# Redesigning a minibinder for PTS lactose/cellobiose transporter subunit IIA

The target is PTS lactose/cellobiose transporter subunit IIA.

Target sequence: MAINFEEISFGIVAMSGEARGLMMEAVQKSKMKLFDEANDLIRQSEDKLIEAEKKHMDAVVEEAQGIKHEFSILFVHAEDQLLTTQTLLLVAREFIELYKRIE

Starting binder: MTLDELQYQHIKYRFERLQRRFDEASDDDGDDDDDDDDDDEKSLLLIQAFDLLFHIFIFLLFSDDDDDEEGEVKELLIDAMEFISEKLSS

Predicted starting complex, target first:
Amino acid sequence: MAINFEEISFGIVAMSGEARGLMMEAVQKSKMKLFDEANDLIRQSEDKLIEAEKKHMDAVVEEAQGIKHEFSILFVHAEDQLLTTQTLLLVAREFIELYKRIE
Amino acid sequence: MTLDELQYQHIKYRFERLQRRFDEASDDDGDDDDDDDDDDEKSLLLIQAFDLLFHIFIFLLFSDDDDDEEGEVKELLIDAMEFISEKLSS
Repeated sequence: MAINFEEISFGIVAMSGEARGLMMEAVQKSKMKLFDEANDLIRQSEDKLIEAEKKHMDAVVEEAQGIKHEFSILFVHAEDQLLTTQTLLLVAREFIELYKRIE
Repeated sequence: MTLDELQYQHIKYRFERLQRRFDEASDDDGDDDDDDDDDDEKSLLLIQAFDLLFHIFIFLLFSDDDDDEEGEVKELLIDAMEFISEKLSS
């Protein structure tokens, strides 16, 4: 059965949003010097991004198997959310390291 | 798969897709009455390629030097830069 790109796209957007929320909470915990909690939130955020990227990979694999999908602006939007959220993760990790170093 | 491996595959797929779409725009019928649509499509694809190049650069900038994907990401960066350079000079 062919993958429903709109369902995958909504799922990726939702998981990306969840990951962003966890990242911001992790930064807040690191401001409070609660670094074990911050690291756990980062791990949860990474798990969400892995789940979302695997959904994206399902679509890539289906296309490689010869199933052609029409252009979907929602899918491109979901892809952009995924990449920008991963960039945010890098920034969140840097903030956590910064808070570890400042008094 | 790790998040870094998945991100590499994502970026690679998007670059290959951009190349295909650029090739398709170049193969579009050479209608003489209006070339603005072809130039606009290629320009938008180049903007998307620059945006993707930024994500490749950020991924590489934050990569660990012993990351297995670092060599593959460096090659992807070089390929994307060559693609953009070639298309800007044409």

All structures and binding effects here come from computation rather than measurement.

## Step 1

R14M + H55Y comes out behind the starting design in the prediction. In the binder's first helix, methionine gives up R14's salt bridges to target E79 and D80. In the second, tyrosine trades target T84 for Q86, T87 and L90 while still touching L83. The pose shifts, and the wider packing may not repay the lost charge pairing. The starting design remains the reference.

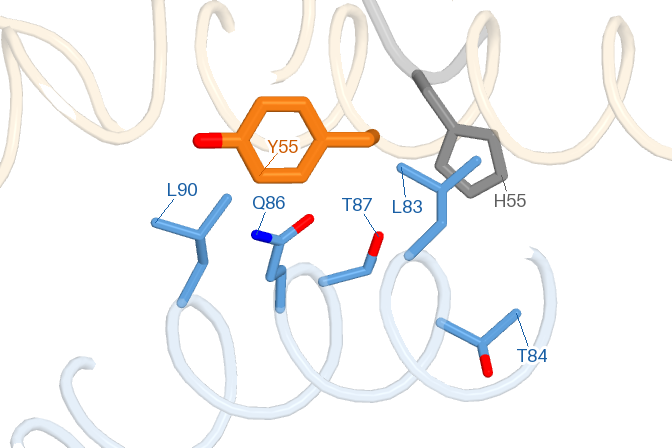
H55Y is shown with target L83, T84, Q86, T87 and L90, with the old side chain gray, the new one orange and target residues blue. Here and below, any dashes link polar atoms that lie close in one sampled model; only those that persist from model to model count as bonds in the text.

## Step 2

L3I + L6F + Y13F + R14N, all in the first helix, is a poorer predicted binder. I3 leaves target L49 and I50, F6 keeps only target E53, and F13 lacks the hydroxyl that bonded to target E63. Neutral N14 cannot form the old salt bridges, and the binder shifts position.

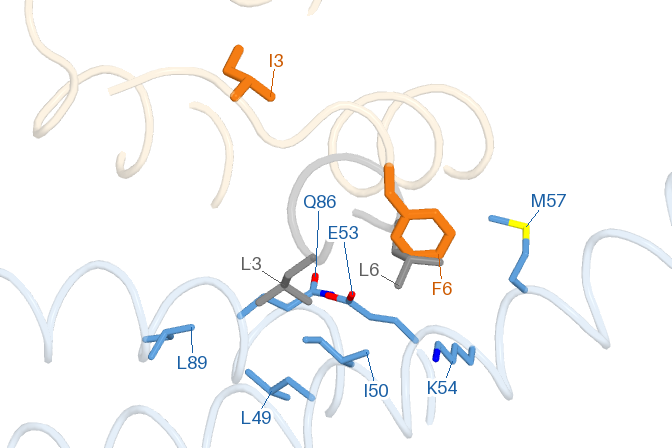
L6F and L3I appear with target L49, I50, E53 and K54.

## Step 3

With L6R + F62A, the prediction falls far behind, and no reliable pose emerges. In the reference, L6 rests on target I50, E53 and K54, while F62 in the second helix covers target L90 and E94. Removing hydrophobic packing from both helices may be too costly.

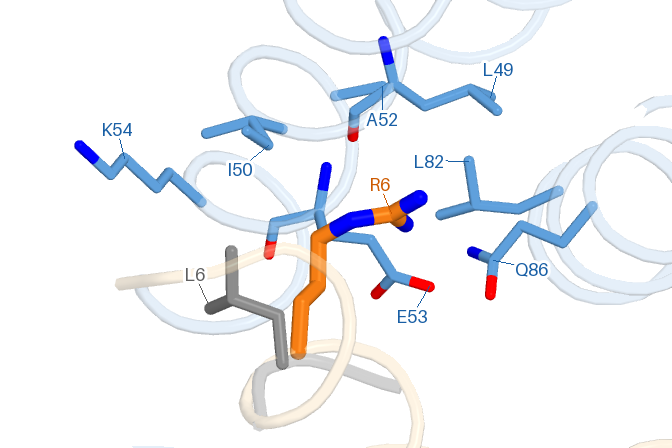
L6R is overlaid on the reference pose near target I50, E53 and K54.

## Step 4

H10S + R14M + D51N + H55Y comes out ahead in the prediction and becomes the reference. Small S10 keeps histidine's hydrogen bond to target E53. D51, in the second helix, sat near the like charge of target D80; neutral N51 hydrogen-bonds to it and packs against target L83 and T84. M14 and Y55 make the same contacts as in step 1, so the added pair makes the difference, perhaps by easing crowding and repulsion.

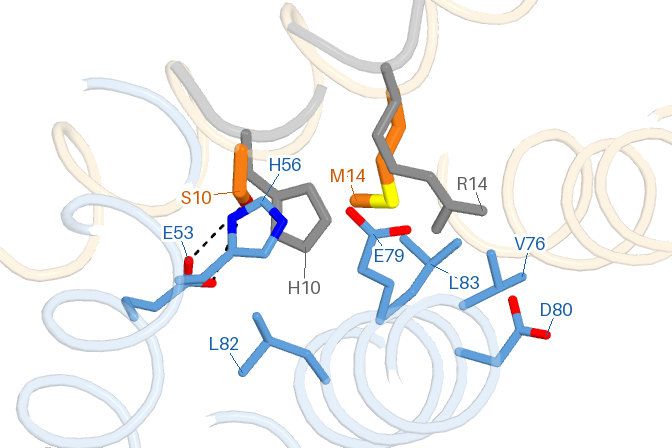
H10S and R14M are shown with target E53, H56, E79, D80 and L83.

## Step 5

Q9I + L44I is a better predicted binder, and both mutations carry forward into the new reference. In the first helix, I9 offers target M57 a greasier partner than glutamine. In the second, I44 keeps target F71 and I73 and adds V76. Binder M1 and L45 also reach target M57 and F71, respectively. Closer hydrophobic fit is a plausible reason, though neither mutation is tested alone.

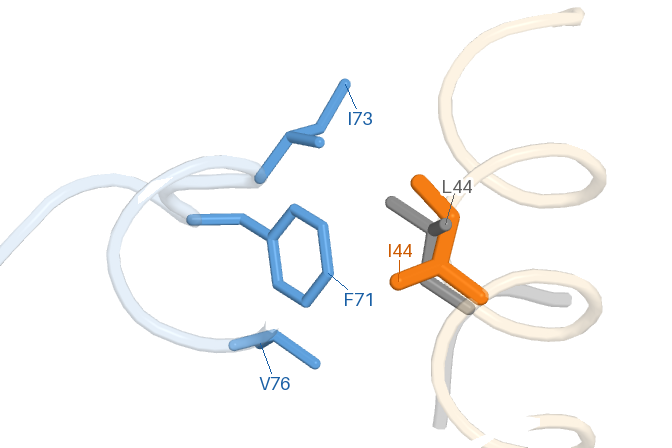
L44I is shown with target F71, I73 and V76.

## Step 6

L6Y + Q48H comes out behind in the prediction. Y6 keeps leucine's partners and adds target M57, which binder M1 no longer touches. In the second helix, Q48 hydrogen-bonded to target E79 and D80, but histidine bonds only to D80. A flexible amide may suit these neighboring acids better than a ring.

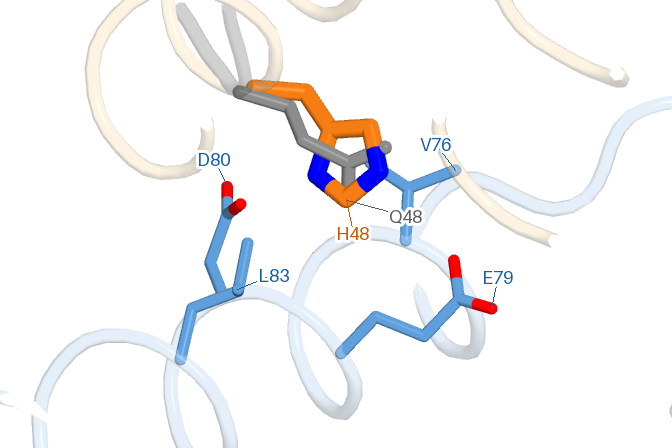
Q48H appears with target V76, E79, D80 and L83.

## Step 7

R17Q + R21L is a much poorer predicted binder, with no trustworthy pose. Both mutations remove positive charge from the first helix. R21 had no lasting contact, whereas R17 formed a salt bridge with target E79, making its loss the likelier cause.

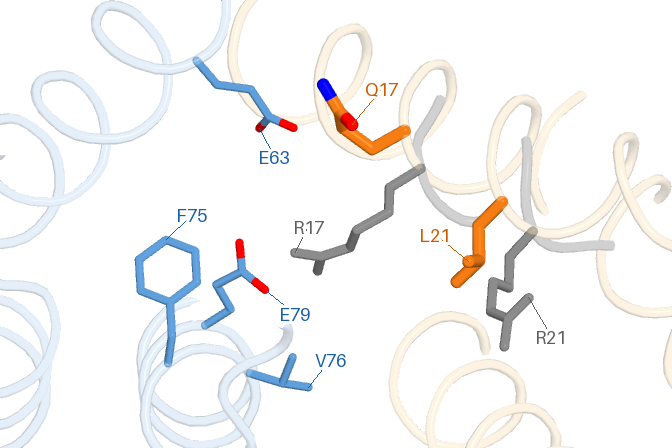
R17Q and R21L are overlaid on the reference pose near target E63, F75 and E79.

## Step 8

For E16K + Q48H, the prediction again favors the reference. Position 16, in the first helix, makes no stable target contact with either charge. H48 once more lacks the hydrogen bond to target E79, which strengthens the case for glutamine without proving it.

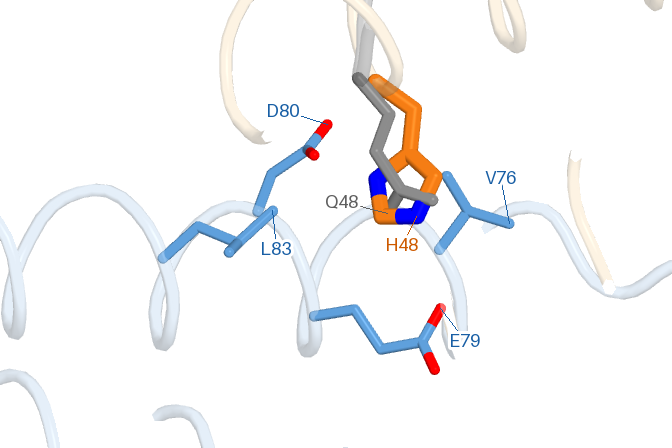
Q48H is drawn beside target V76, E79 and D80.

## Step 9

L52M + I58A, both in the second helix, comes out about level in the prediction, so the reference stays. M52 covers target L83 as leucine did. A58 only grazes target T87 and L90, but binder F62 gains target L90 and V91, possibly compensating.

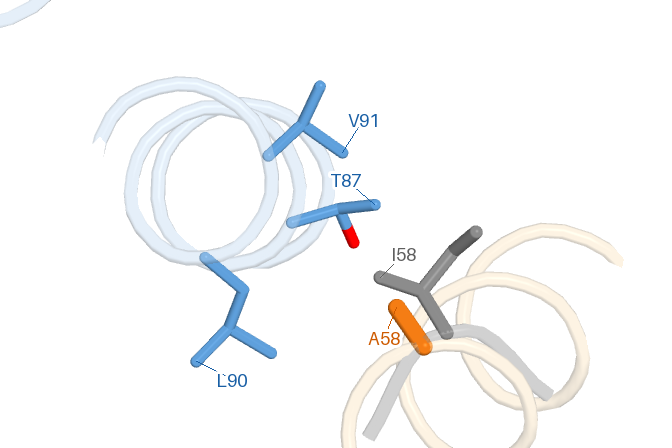
I58A is shown with target T87, L90 and V91.

## Step 10

M1S + S10H + R17K + F59V lands far behind in the prediction. At the binder's N-terminus, S1 loses target M57. H10 loses target E53 and H56, and binder L3 lifts off. K17 still pairs with target E79 and adds E63, while V59 in the second helix retains target L90. The trouble therefore seems to lie near the start of the first helix.

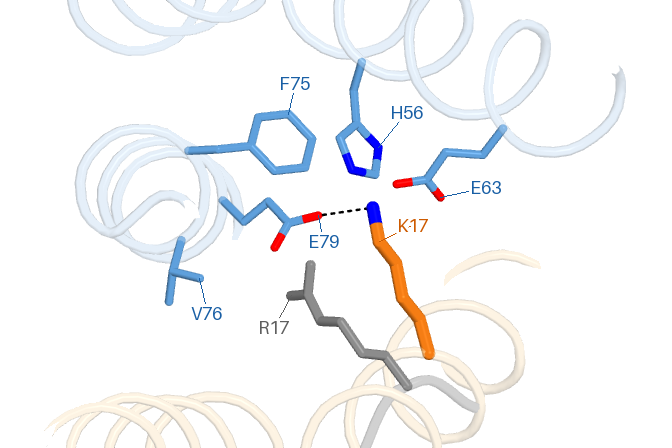
R17K appears with target H56, E63 and E79.

## Step 11

L6Y + E16K is a poorer predicted binder. Position 16 again stays clear of the target. Y6 gains target M57 but loses I50, and binder M1 again leaves M57, suggesting that the larger ring displaces useful packing.

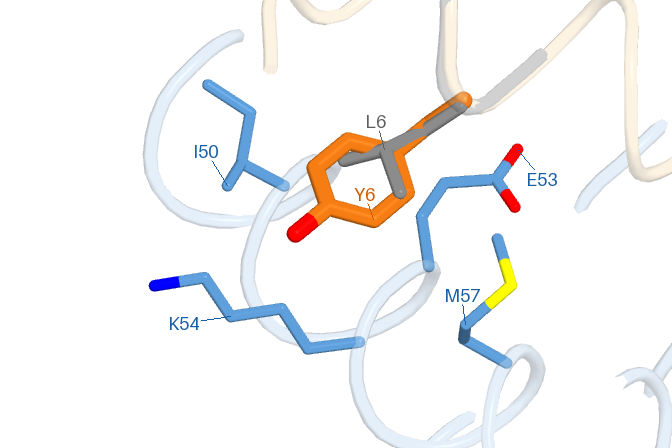
L6Y is shown with target I50, E53, K54 and M57.

## Step 12

S10H + R17M comes out far behind in the prediction. H10 swaps serine's hydrogen bond to target E53 for one to H56, while binder Q7 loses target Q86. Uncharged M17 lies against target V60 and E63 instead of pairing with E79. The new packing apparently cannot replace these interactions.

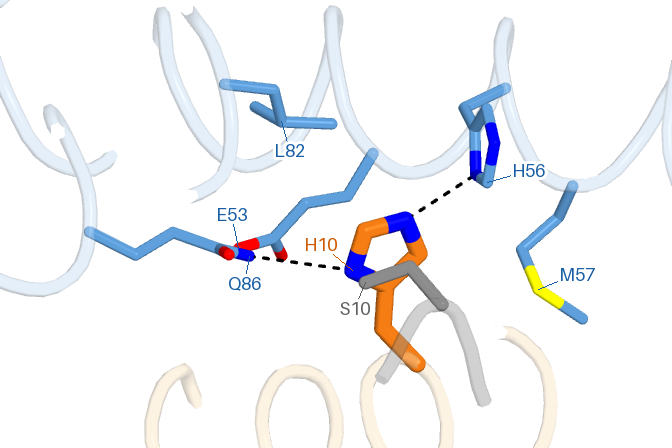
S10H is drawn with target E53, H56 and M57.

## Step 13

L6Y + F54E gives a poorer predicted binder. Y6 keeps target I50 this time, yet its gain of M57 again coincides with binder M1 letting go. In the second helix, E54 scarcely reaches target T87, where phenylalanine packed, and brings negative charge toward an acidic target.

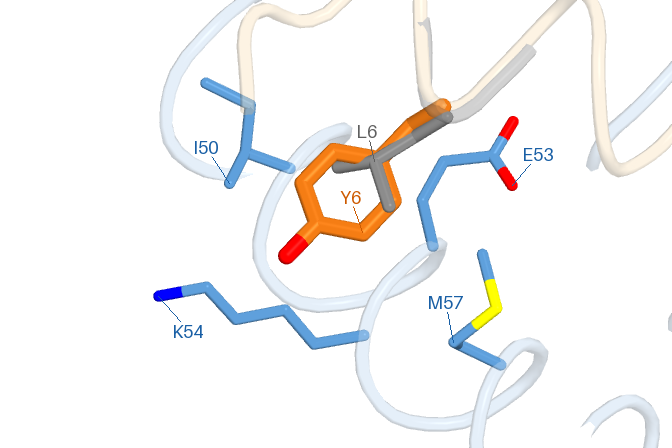
L6Y appears beside target I50, E53, K54 and M57.

## Step 14

Q7R + N51S + F54S + Y55L is a far poorer predicted binder. R7, in the first helix, leaves target Q86 for a salt bridge with E53. The smaller second-helix residues all surrender contacts: S51 loses target T84, S54 loses T87, and L55 loses L83 and L90. That thinner packing probably outweighs the new charge pair.

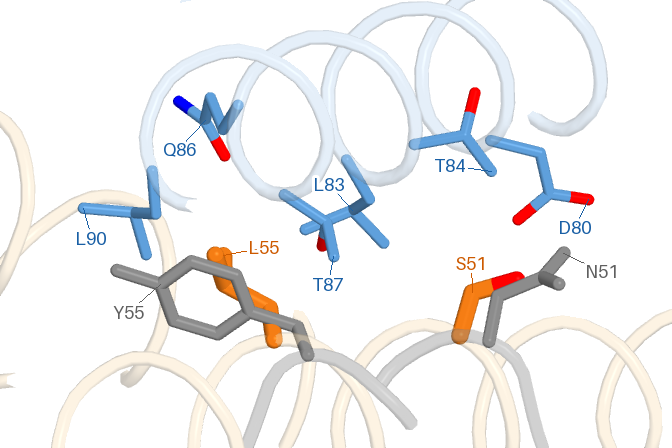
Y55L and N51S are shown with target L83, T84, Q86, T87 and L90.

## Step 15

With S10D + R17H, the design trails far behind in the prediction. D10 bonds to target H56 but places a negative charge beside target E53, serine's former partner. H17 hydrogen-bonds to target E63 and drops the E79 salt bridge. Both changes plausibly worsen the charge match.

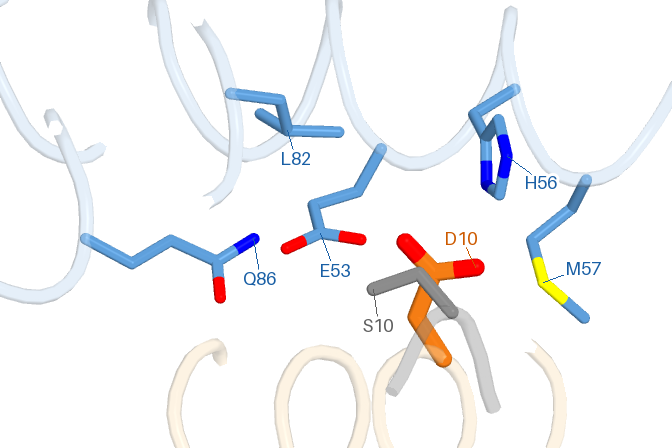
S10D is drawn with target E53, H56 and M57.

## Step 16

L3N + S10K also comes out far behind in the prediction. Polar N3 abandons target E46, L49 and I50, and binder L6 loses target I50 and E53. K10 turns serine's hydrogen bond to target E53 into a salt bridge, which seemingly cannot offset the loosened end of the helix.

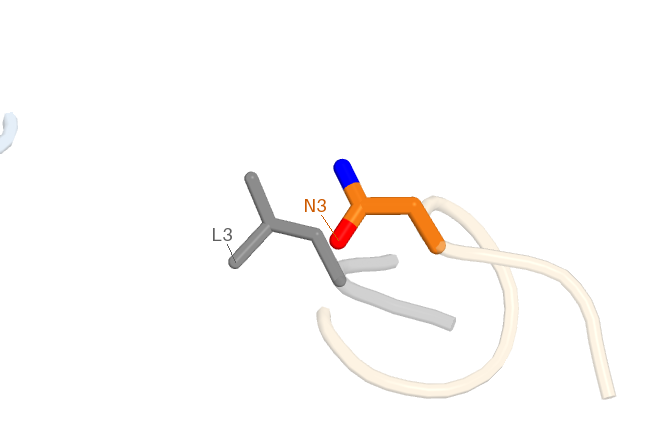
L3N is shown with the old binder overlaid on the new pose, with no target residue near enough to draw.

## Step 17

Y13V + E41M + I58Y + F59W makes a poorer predicted binder. V13 keeps target V60 but loses H56 and the hydrogen bond to E63. In the second helix, M41 and W59 retain target F71 and L90, respectively, while Y58 keeps target T87 but loses L90. Shortening residue 13 is a plausible cost among several.

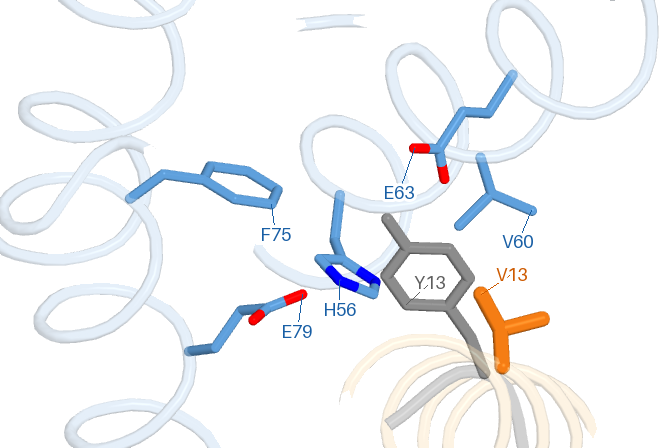
Y13V appears with target H56, V60 and E63.

## Step 18

L3Q + E41A + I44V + L45Q falls far behind in the prediction and yields no dependable pose. In the reference, L3 covers target L49 and I50, and binder residues 41, 44 and 45 gather around target F71. Smaller or more polar replacements probably weaken both hydrophobic patches.

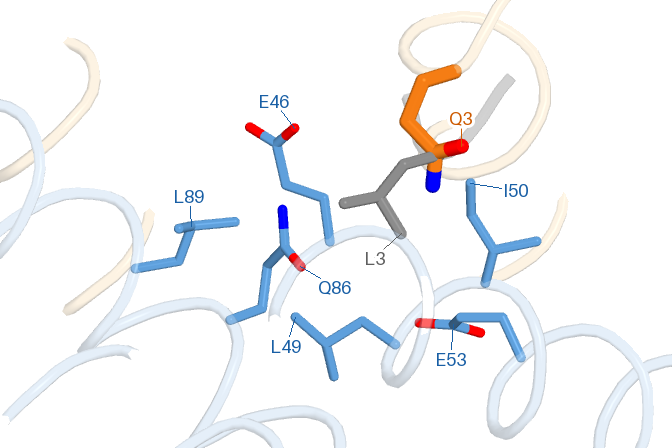
L3Q is overlaid on the reference pose near target E46, L49 and I50.

## Step 19

Y13G + R20A + E41Q + I47N comes out behind in the prediction. G13 loses all of tyrosine's contacts and may destabilize the first helix. The rest changes little: A20 drops a faint touch on target E63, Q41 retains target F71, and position 47 in the second helix still only brushes target D80.

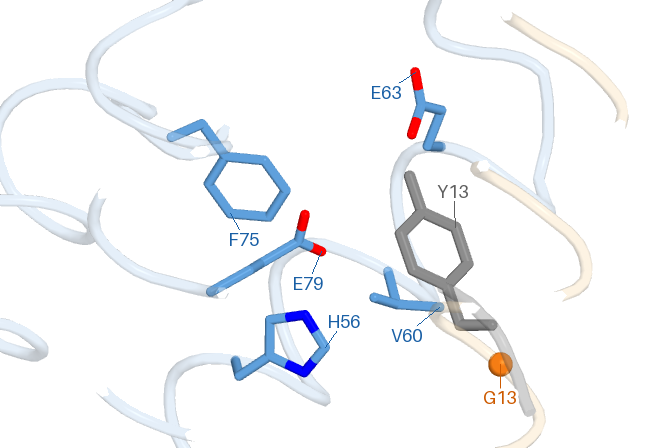
Y13G is shown with target H56, V60 and E63.

## The final design

The best design is the step 5 reference, carrying Q9I + H10S + R14M + L44I + D51N + H55Y. It is a far better predicted binder than the start, with a confidently modelled interface.

Final binder: MTLDELQYISIKYMFERLQRRFDEASDDDGDDDDDDDDDDEKSILLIQAFNLLFYIFIFLLFSDDDDDEEGEVKELLIDAMEFISEKLSS

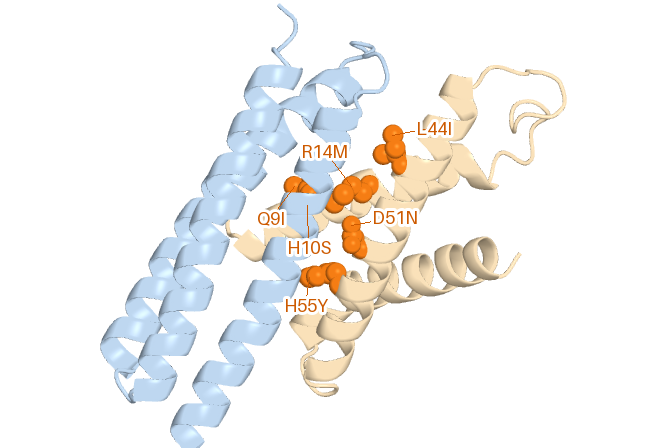
The final complex shows the target in pale blue, the binder in pale orange and the changed side chains as orange spheres.

## What this target wants

The predictions favor hydrophobic packing around an acidic center, although mutations always come in groups, so individual preferences are inferences.

On the binder's first helix, they favor L3 and L6 over target I50, I9 against target M57, and small, neutral S10 beside target E53. Y13 supplies both a ring for target H56 and V60 and a hydroxyl for E63. R17 pairs with target E79, and every variant replacing it falls far behind.

On the second helix, they favor aliphatic I44 and L45 against target F71 and V76, with amides at 48 and 51 near target D80. Aromatic F54, Y55 and F59 cover the target stretch from L83 to L90. Binder positions 52 and 58 appear more tolerant.

The predictions argue against polar residues at binder position 3, rings at 6, bulk or charge at 10, and shrinking the aromatic contacts. Acidic side chains are best kept away from target E53 and D80, and a new salt bridge is not expected to rescue lost hydrophobic packing.